The target was an acetyltransferase (N-acetylglutamate synthase) from Methanosarcinaceae, possibly a single domain of it.

Target sequence: MKLSAGDVGFRPATEQDMQDIKCIASTYFLDTDGLEYSDCIVATLQNRIIGIACFKYTECPELHTIAVHPNYKGKGIGALLARELGLTLCKGQKCIYVRTTVPGFFEKVGFVALENNMKKELWADCAGCDRFNNCKQAVMRLELRREEYADNGNNQYL

Starting minibinder, 66 residues: SELERKLALLEEKLRAEGFDPDDFEVTIYSKREDGNLVVSAAYDTPEGRKIRIYVIKGDDVVLIFN

Predicted starting complex, target first:
């Protein structure tokens, strides 16, 4: 086994991270207006931000944004960002939702596909959508079962 | 070291799953508050690069993504 250079860390974003968060989001043409650092988890390597995942709660708890710096793809960072978002920023929630055109990725993360009509129950813009029957986004849910396997939240291995 | 021990457990798990550990690039993710070690094992196939993610808790190596 070969080890990659440096350890990748995950943490909640801080206000000082916002410039880097906006930079990564802009690489993927994501609108950064209204993006709050308090809703984001960052992936770090040697104090550089190399990935982001952002939670949004307007009508339901949603994984709204996920992006990995192109130079660091192919390591599983995206999957771990989604998981870390669920374990930290969303830990008070029973589940988190996603709307996606790439359900295969989210299934590997542990999201389960829901009936398409659930979009109407979860989001008002879907409930009134003229193109609902032609929408290609899947709706999926990740169950947050921390108590059964969090067992005690103990960091004895640190 | 404890890290070396956990990486040896990973190597044993990969062999048990039918892989050659020497085919893998392993990325270590910083320990969380729960003390579990999270690692990704990346390898190349004719269909492209594939990734397996494991959580190492005590002596248990659990696949969480593939």
């Amino acid at each position: 086994m070969k080890l990659s250079a440096g350890d990748v860390g995950f943490r909640p974003a801080t206000e000082q991270d916002m410039q880097d968060i906006k930079c990564i989001a802009s690489t993927y043409f994501l609108d950064t207006d209204g993006l709050e650092y308090s809703d984001c988890i960052v992936a770090t390597l040697q104090n550089r931000i190399i990935g982001i995942a952002c939670f949004k709660y307007t009508e339901c708890p949603e994984l709204h944004t996920i992006a990995v710096h192109p130079n660091y793809k192919g390591k599983g960072i995206g999957a771990l960002l989604a998981r870390e978002l669920g374990l930290t920023l969303c830990k008070g929630q029973k589940c988190i939702y996603v709307r996606t055109t790439v359900p295969g990725f989210f299934e590997k993360v542990g999201f389960v596909a829901l009936e398409n009509n659930m979009k109407k129950e979860l989001w008002a813009d879907c409930a009134g959508c003229d193109r609902f029957n032609n929408c290609k986004q899947a709706v999926m849910r990740l169950e947050l079962r921390r108590e059964e396997y969090a067992d005690n939240g103990n960091n004895q291995y640190l | 070291s404890e890290l070396e021990r956990k990486l040896a457990l990973l190597e044993e798990k990969l062999r048990a799953e039918g892989f050659d550990p020497d085919d893998f690039e392993v990325t270590i993710y910083s320990k969380r508050e729960d003390g579990n070690l999270v690692v990704s094992a990346a390898y190349d196939t004719p269909e492209g690069r594939k990734i397996r993610i494991y959580v190492i808790k005590g002596d248990d190596v659990v696949l969480i993504f593939n």

Every structure and outcome here came from computer prediction, with nothing measured at the bench.

## Mutant 1: p.Leu10Trp and p.Glu25Leu

In the starting design, the first lead, binder Leu10 rested against target Met1, while binder Glu25 hydrogen-bonded to target Ser4 and formed a salt bridge with target Lys75. The mutant's predicted binding was judged far worse, and it was dropped. No reliable complex emerged. Crowding by tryptophan or loss of the glutamate's polar bonds could have been responsible.

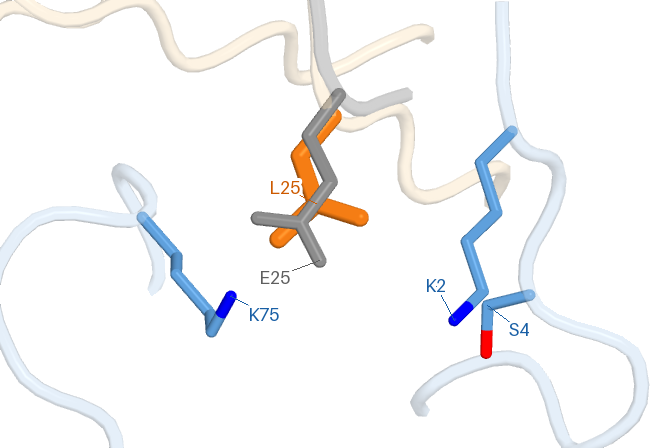
The p.Glu25Leu site, with the old side chain gray, the new one orange, and target Lys2, Ser4 and Lys75 blue. These views use one predicted model apiece and draw its polar contacts as dashes; the discussion ignores those that don't recur across predictions.

## Mutant 2: p.Tyr29Gln and p.Arg32Asp

Binder Tyr29 lay against target Val8, Phe10, Ile77 and Leu80 and hydrogen-bonded to the target's Lys75 backbone. Binder Arg32 paired with target Glu84. Predicted affinity worsened sharply, so the current lead stayed. The binder could not be placed with confidence, plausibly because glutamine covered the hydrophobic patch poorly and aspartate faced a like charge.

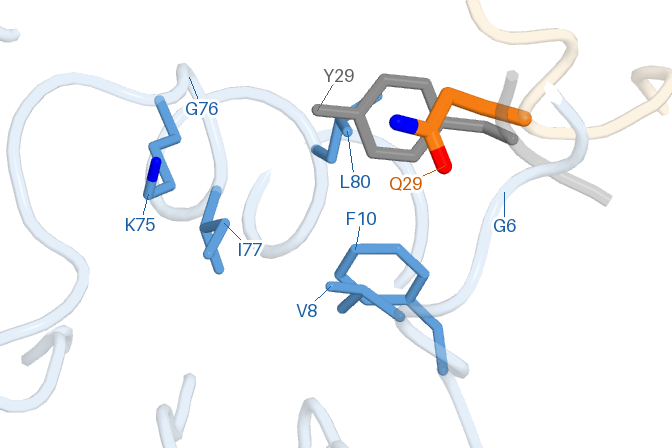
The p.Tyr29Gln site with target Val8, Phe10, Ile77 and Leu80.

## Mutant 3: p.Pro21Val and p.Asp34Glu

In the binder's loops, Pro21 shared a backbone hydrogen bond with target Met1, and Asp34 had no stable partner. Modeled engagement was comparable to that of the current lead, which was retained. Valine kept the bond, which likely did not depend on the side chain, and glutamate stayed free. Binder Asp22 lost its hydrogen bond to target Met1.

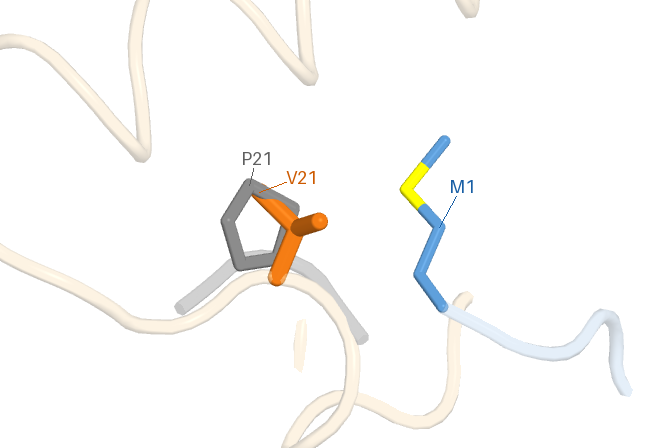
The p.Pro21Val site beside target Met1.

## Mutant 4: p.Glu11Trp and p.Arg32Lys

Glu11, in the binder's helix, touched target Met1, and binder Arg32 bridged to target Glu84. These substitutions were predicted to leave the binder holding less tightly and were discarded. Tryptophan still met the methionine, though neighboring contacts rearranged. Lysine lost the salt bridge, suggesting that positive charge could not replace arginine's reach and forked tip.

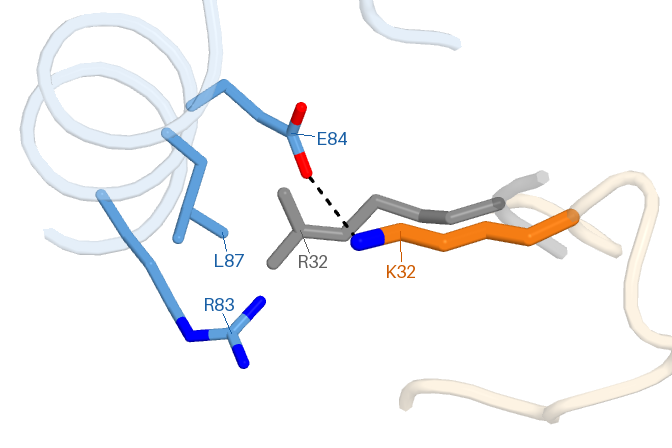
The p.Arg32Lys site with target Arg83, Glu84 and Leu87.

## Mutant 5: p.Glu33Leu and p.Lys57Arg

Neither binder Glu33, in a loop, nor Lys57, in its third strand, had a regular target contact. When the pair was modeled, the complex was destabilized, and the current lead stood. The binder shifted, its Glu25 losing bonds to target Ser4 and Lys75. Leucine reached target Glu84, but the new arginine sat near target Arg83, where repulsion may have outweighed that gain.

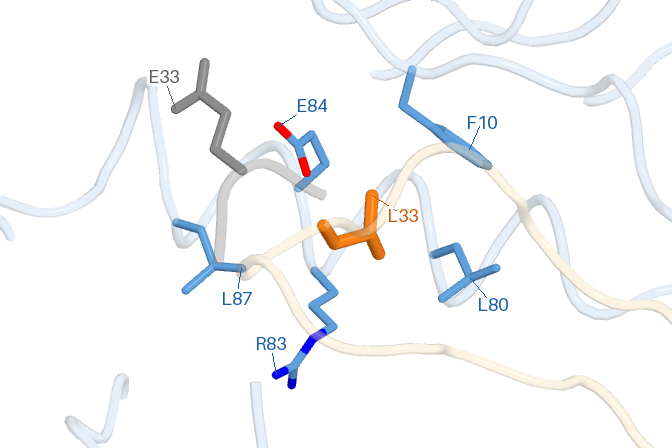
The p.Glu33Leu site near target Arg83 and Glu84, with the old binder laid onto the new pose.

## Mutant 6: p.Ile28Lys and p.Gly58Trp

Binder Ile28 touched target Leu3 and Asp7 and shared a backbone hydrogen bond with target Val8. Binder Gly58, in a loop, had no lasting contact. The computed association seemed to deteriorate greatly, and the mutant was dropped. Its placement was uncertain. Lysine may have put a charge in partly nonpolar surroundings, or tryptophan may have strained the loop.

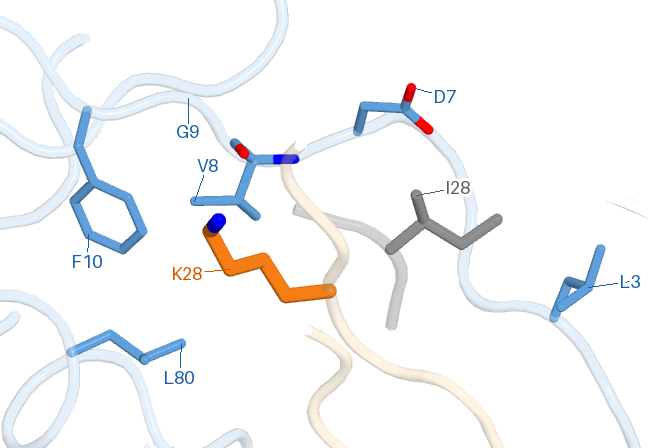
The p.Ile28Lys mutant laid onto the earlier pose, with target Leu3, Asp7 and Val8.

## Mutant 7: p.Asp34Glu and p.Arg49Ser

Binder Asp34 was unengaged, while binder Arg49 hydrogen-bonded to the backbone of target Gly74, close to the target's positive Lys75. Predicted binding was judged worse than that of the current lead, which stayed. Neither new residue engaged, and binder Ile51 lost target Gly76. Since p.Asp34Glu had been tolerated in mutant 3, losing the arginine was the likelier cause.

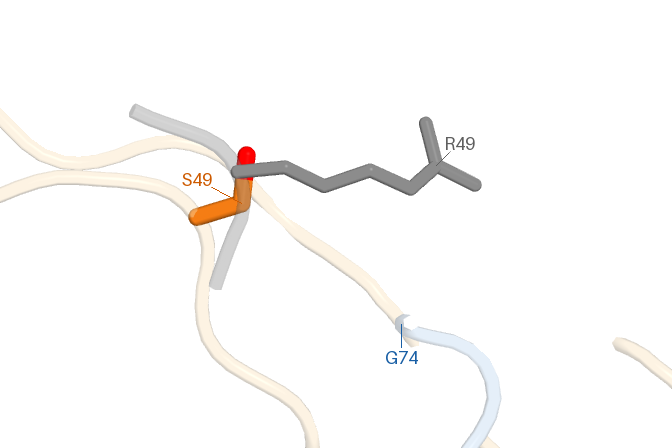
The p.Arg49Ser site beside target Gly74.

## Mutant 8: p.Glu25Gln and p.Asn66Gln

Binder Glu25 bonded to target Ser4 and Lys75, and the binder's terminal Asn66 grazed target Lys108. Computed affinity worsened, and neither substitution was kept. Both glutamines made only glancing contact, and binder Lys31 replaced Arg32 as the partner of target Glu84. Removing the negative charge probably weakened the first strand's hold in this pose.

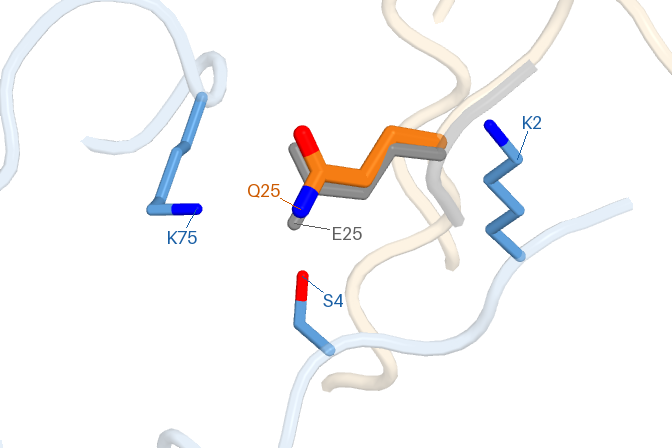
The p.Glu25Gln site with target Lys2, Ser4 and Lys75.

## Mutant 9: p.Glu33Thr and p.Ser40Asp

Binder Glu33 had no stable partner, whereas Ser40, in the binder's second strand, hydrogen-bonded to the backbone of target Lys75. Predicted engagement was greatly reduced, so the current lead remained. No dependable pose was found. Aspartate normally cannot donate a hydrogen bond as serine does, and may have been repelled by backbone oxygens.

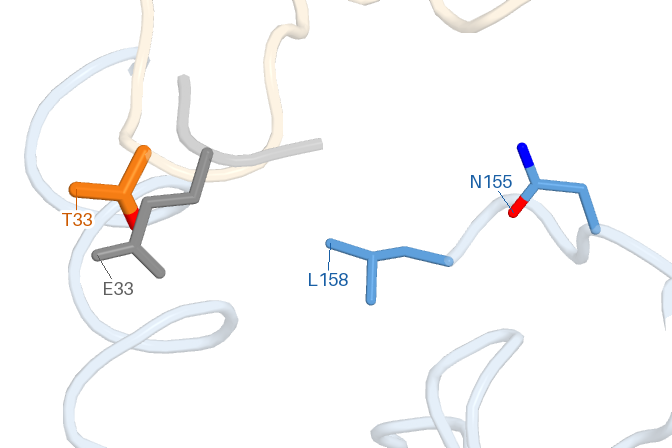
The p.Glu33Thr site with target Asn155 and Leu158.

## Mutant 10: p.Val26Phe and p.Lys57His

Binder Val26 nestled against target Met1 and Leu3, its backbone pairing with target Lys2 and Ser4. Binder Lys57 was unengaged. The substitutions were predicted to loosen binding and were set aside. The arrangement of the complex was unclear, but phenylalanine may have been too bulky to let the backbones pair.

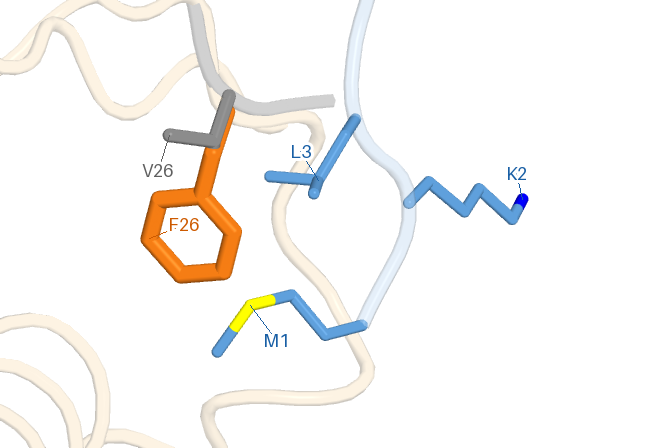
The p.Val26Phe site with target Met1, Lys2 and Leu3.

## Mutant 11: p.Lys31Pro and p.Glu33Asp

Binder Lys31 and Glu33 flanked Arg32 without consistently touching the target. When both substitutions were modeled, the complex was greatly stabilized, and this mutant became the current lead. Neither new residue gained a partner, so contacts did not explain the result. Proline's rigidity and the shorter aspartate may have steadied the end of the first strand.

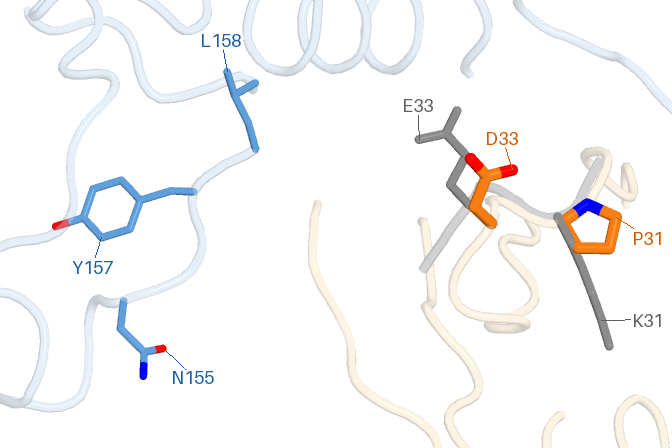
The p.Glu33Asp and p.Lys31Pro sites with target Asn155, Tyr157 and Leu158.

## Mutant 12: p.Ile28Ala and p.Ser30Trp

Binder Ile28 and Ser30 both made backbone hydrogen bonds with target Val8, and the isoleucine touched target Asp7. The modeled association seemed to deteriorate, leaving the current lead in place. Alanine met target Val8, and tryptophan covered target Val8, Phe10 and Glu84. However, binder Glu25 and Thr27 lost polar bonds, and the new packing apparently did not compensate for those or for the shortened isoleucine.

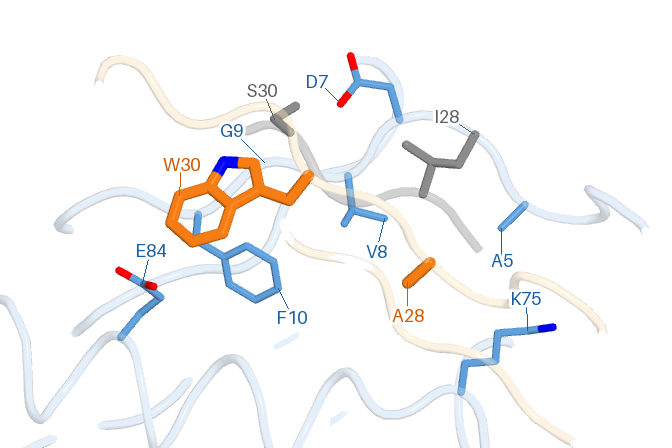
The p.Ser30Trp and p.Ile28Ala sites with target Asp7, Val8, Phe10 and Glu84.

## Mutant 13: p.Ile28Leu and p.Ala41Leu

Binder Ile28 still lay along target Asp7 and Val8, while Ala41, in the binder's second strand, had no regular contact. Predicted binding was judged better, making this the current lead.

The pose shifted. Binder Leu28 settled onto target Val8, Ile77 and Leu80, and binder Leu41, Leu7 and Leu14 gathered around target Met1. Better hydrophobic packing probably outweighed the lost salt bridge between binder Glu25 and target Lys75, though neither substitution could be credited alone.

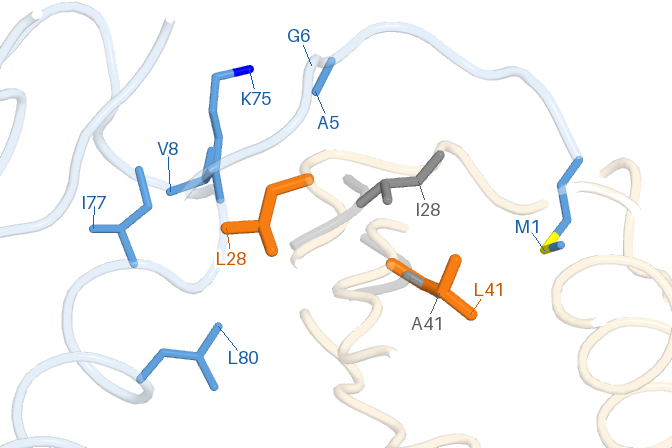
The p.Ile28Leu and p.Ala41Leu sites with target Met1, Val8, Ile77 and Leu80.

## Mutant 14: p.Thr27Glu and p.Ser30Phe

Binder Thr27 now leaned on target Lys75 and hydrogen-bonded to its backbone. Binder Ser30 bonded to the target's Val8 backbone and touched target Phe10. Predicted affinity was maintained, and the current lead stayed. Glutamate formed a salt bridge with target Lys75, and phenylalanine met target Gly9, Phe10 and Glu84, perhaps an even trade for the hydrogen bonds.

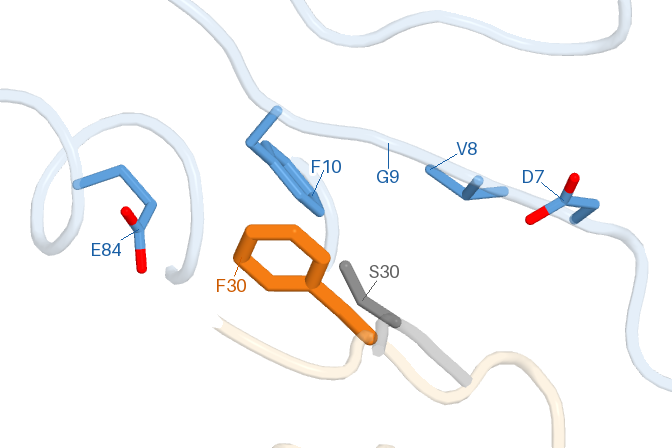
The p.Ser30Phe site with target Gly9, Phe10 and Glu84.

## Mutant 15: p.Pro31Tyr and p.Phe65Glu

Binder Pro31 touched target Asp7, and Phe65, in the binder's fourth strand, covered target Ala79, Lys108 and Val109. Computed engagement was reduced, and the mutant was dropped. Tyrosine only brushed target Asp7, while glutamate paired with target Arg83. That salt bridge likely could not repay the lost aromatic packing or proline's rigidity.

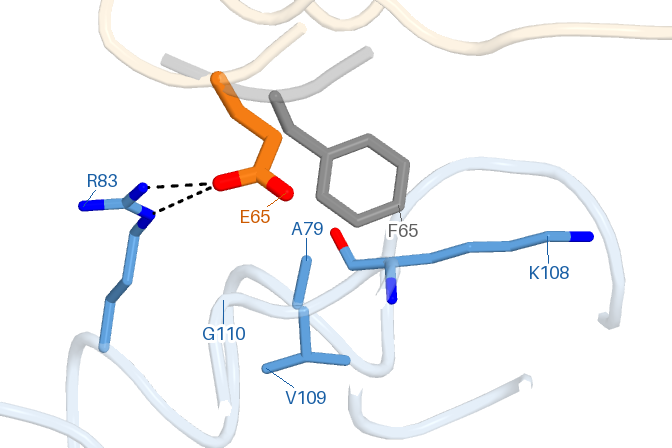
The p.Phe65Glu site with target Ala79, Arg83, Lys108 and Val109.

## Mutant 16: p.Ser30Asn and p.Asp34Asn

Binder Ser30 contacted target Val8 and Phe10, and binder Asp34 remained free. These substitutions were predicted to tighten binding and entered the current lead. Binder Asn30 preserved serine's contacts, while binder Asn34 hydrogen-bonded to the backbone of target Leu158. A neutral amide may suit that chain end better than an acid, though either substitution could have contributed.

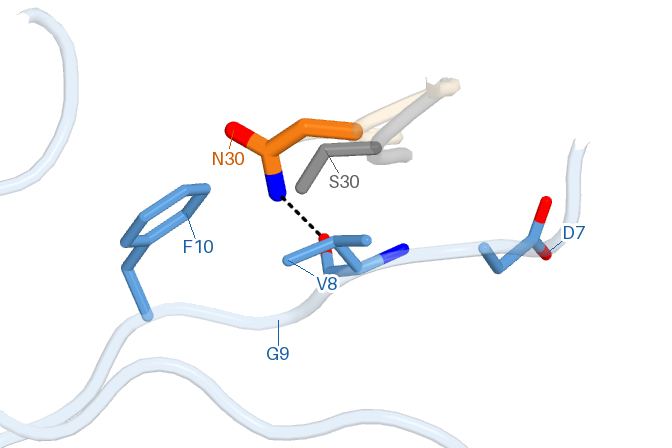
The p.Ser30Asn site with target Val8 and Phe10.

## Mutant 17: p.Glu11Asp and p.Arg32Gln

Binder Glu11 rested on target Met1, and binder Arg32 bridged to target Glu84 while touching target Leu158. When the pair was modeled, the complex was strongly destabilized, so the current lead stood. Aspartate scarcely reached the methionine, and glutamine merely grazed target Arg83. Shorter reach and the missing salt bridge were plausible causes.

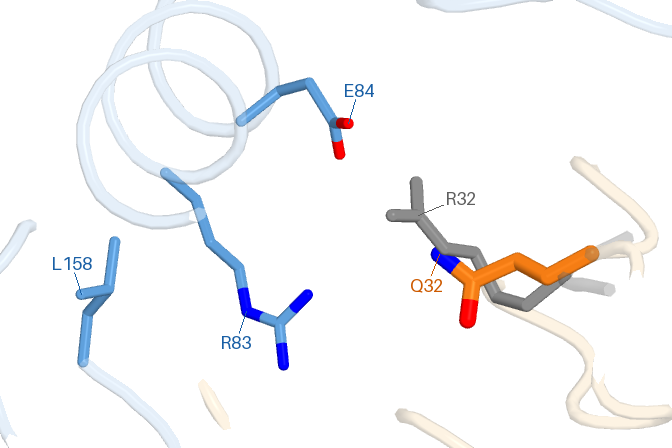
The p.Arg32Gln site with target Arg83, Glu84 and Leu158.

## Mutant 18: p.Leu10Asn and p.Phe24Val

Binder Leu10 lay against target Met1, and binder Phe24 paired backbones with target Lys2. The predicted association seemed to deteriorate severely, and neither substitution was kept. Valine touched the methionine, but asparagine disengaged and binder Pro21 lost its backbone bond. Smaller or more polar side chains probably loosened the hydrophobic cluster around target Met1.

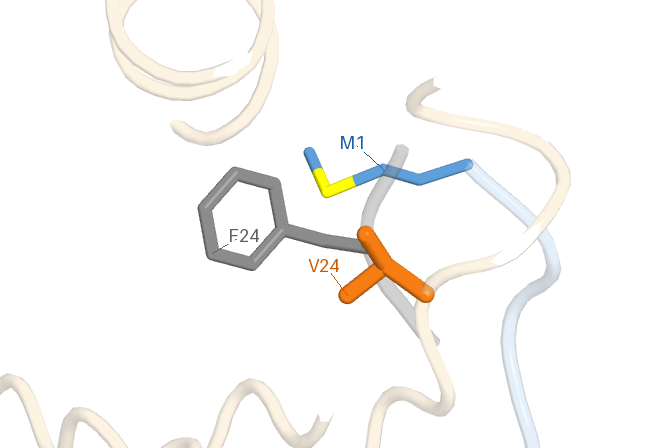
The p.Phe24Val site beside target Met1.

## Mutant 19: p.Asn34Tyr and p.Val38Gly

Binder Asn34 bonded to target Leu158, and binder Val38 sat against target Leu80 and Leu158. Predicted binding was judged far worse, and the current lead was retained. Neither replacement held a contact, and binder Pro21 and Phe24 lost their backbone bonds to the target. Tyrosine gave up the amide's hydrogen bond, while glycine likely left a cavity and weakened the second strand.

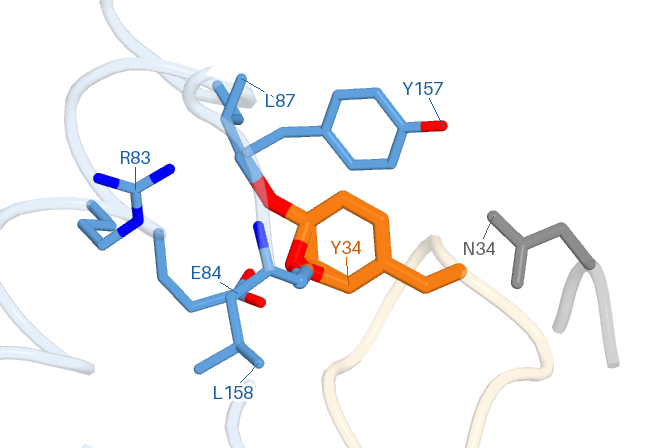
The p.Asn34Tyr site near target Tyr157 and Leu158, with the old binder laid onto the new pose.

## The resulting design

The best design carried p.Ile28Leu, p.Ser30Asn, p.Lys31Pro, p.Glu33Asp, p.Asp34Asn and p.Ala41Leu, and was predicted to bind far better than the start, with a confidently modeled interface.

Final sequence: SELERKLALLEEKLRAEGFDPDDFEVTLYNPRDNGNLVVSLAYDTPEGRKIRIYVIKGDDVVLIFN

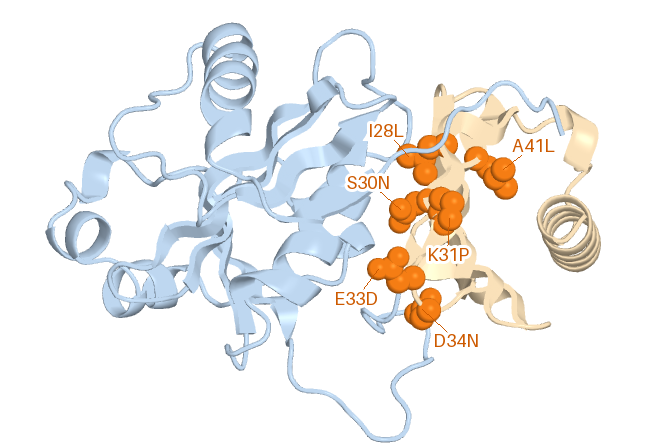
The whole final complex, target pale blue and binder pale orange, with side chains that differ from the start as orange spheres.

The predictions favored a binder whose backbone, from residues 21 to 29, paired at intervals with the target's N-terminal segment, supported by nonpolar side chains. Binder Leu7, Leu10, Val26 and Leu41 surrounded target Met1. Binder Leu28, Val38 and Ile53 covered the patch around target Leu80, and the binder's aromatic Phe65 lay on target Ala79, Phe105 and Val109.

Among polar binder positions, the predictions favored arginine at 32 for target Glu84, and hydrogen-bond donors for the target's backbone: serine at 40, arginine at 49 and asparagines at 30 and 34. Proline at 31 with aspartate at 33 was strongly favored, perhaps for its effect on shape.

Because substitutions came in pairs, the cautions remained inferences. The predictions argued against replacing binder Arg32 or Arg49, placing lysine at 28 or an acid at 40 or 65, enlarging 10 or 26, and stripping nonpolar bulk from 10, 24 or 38.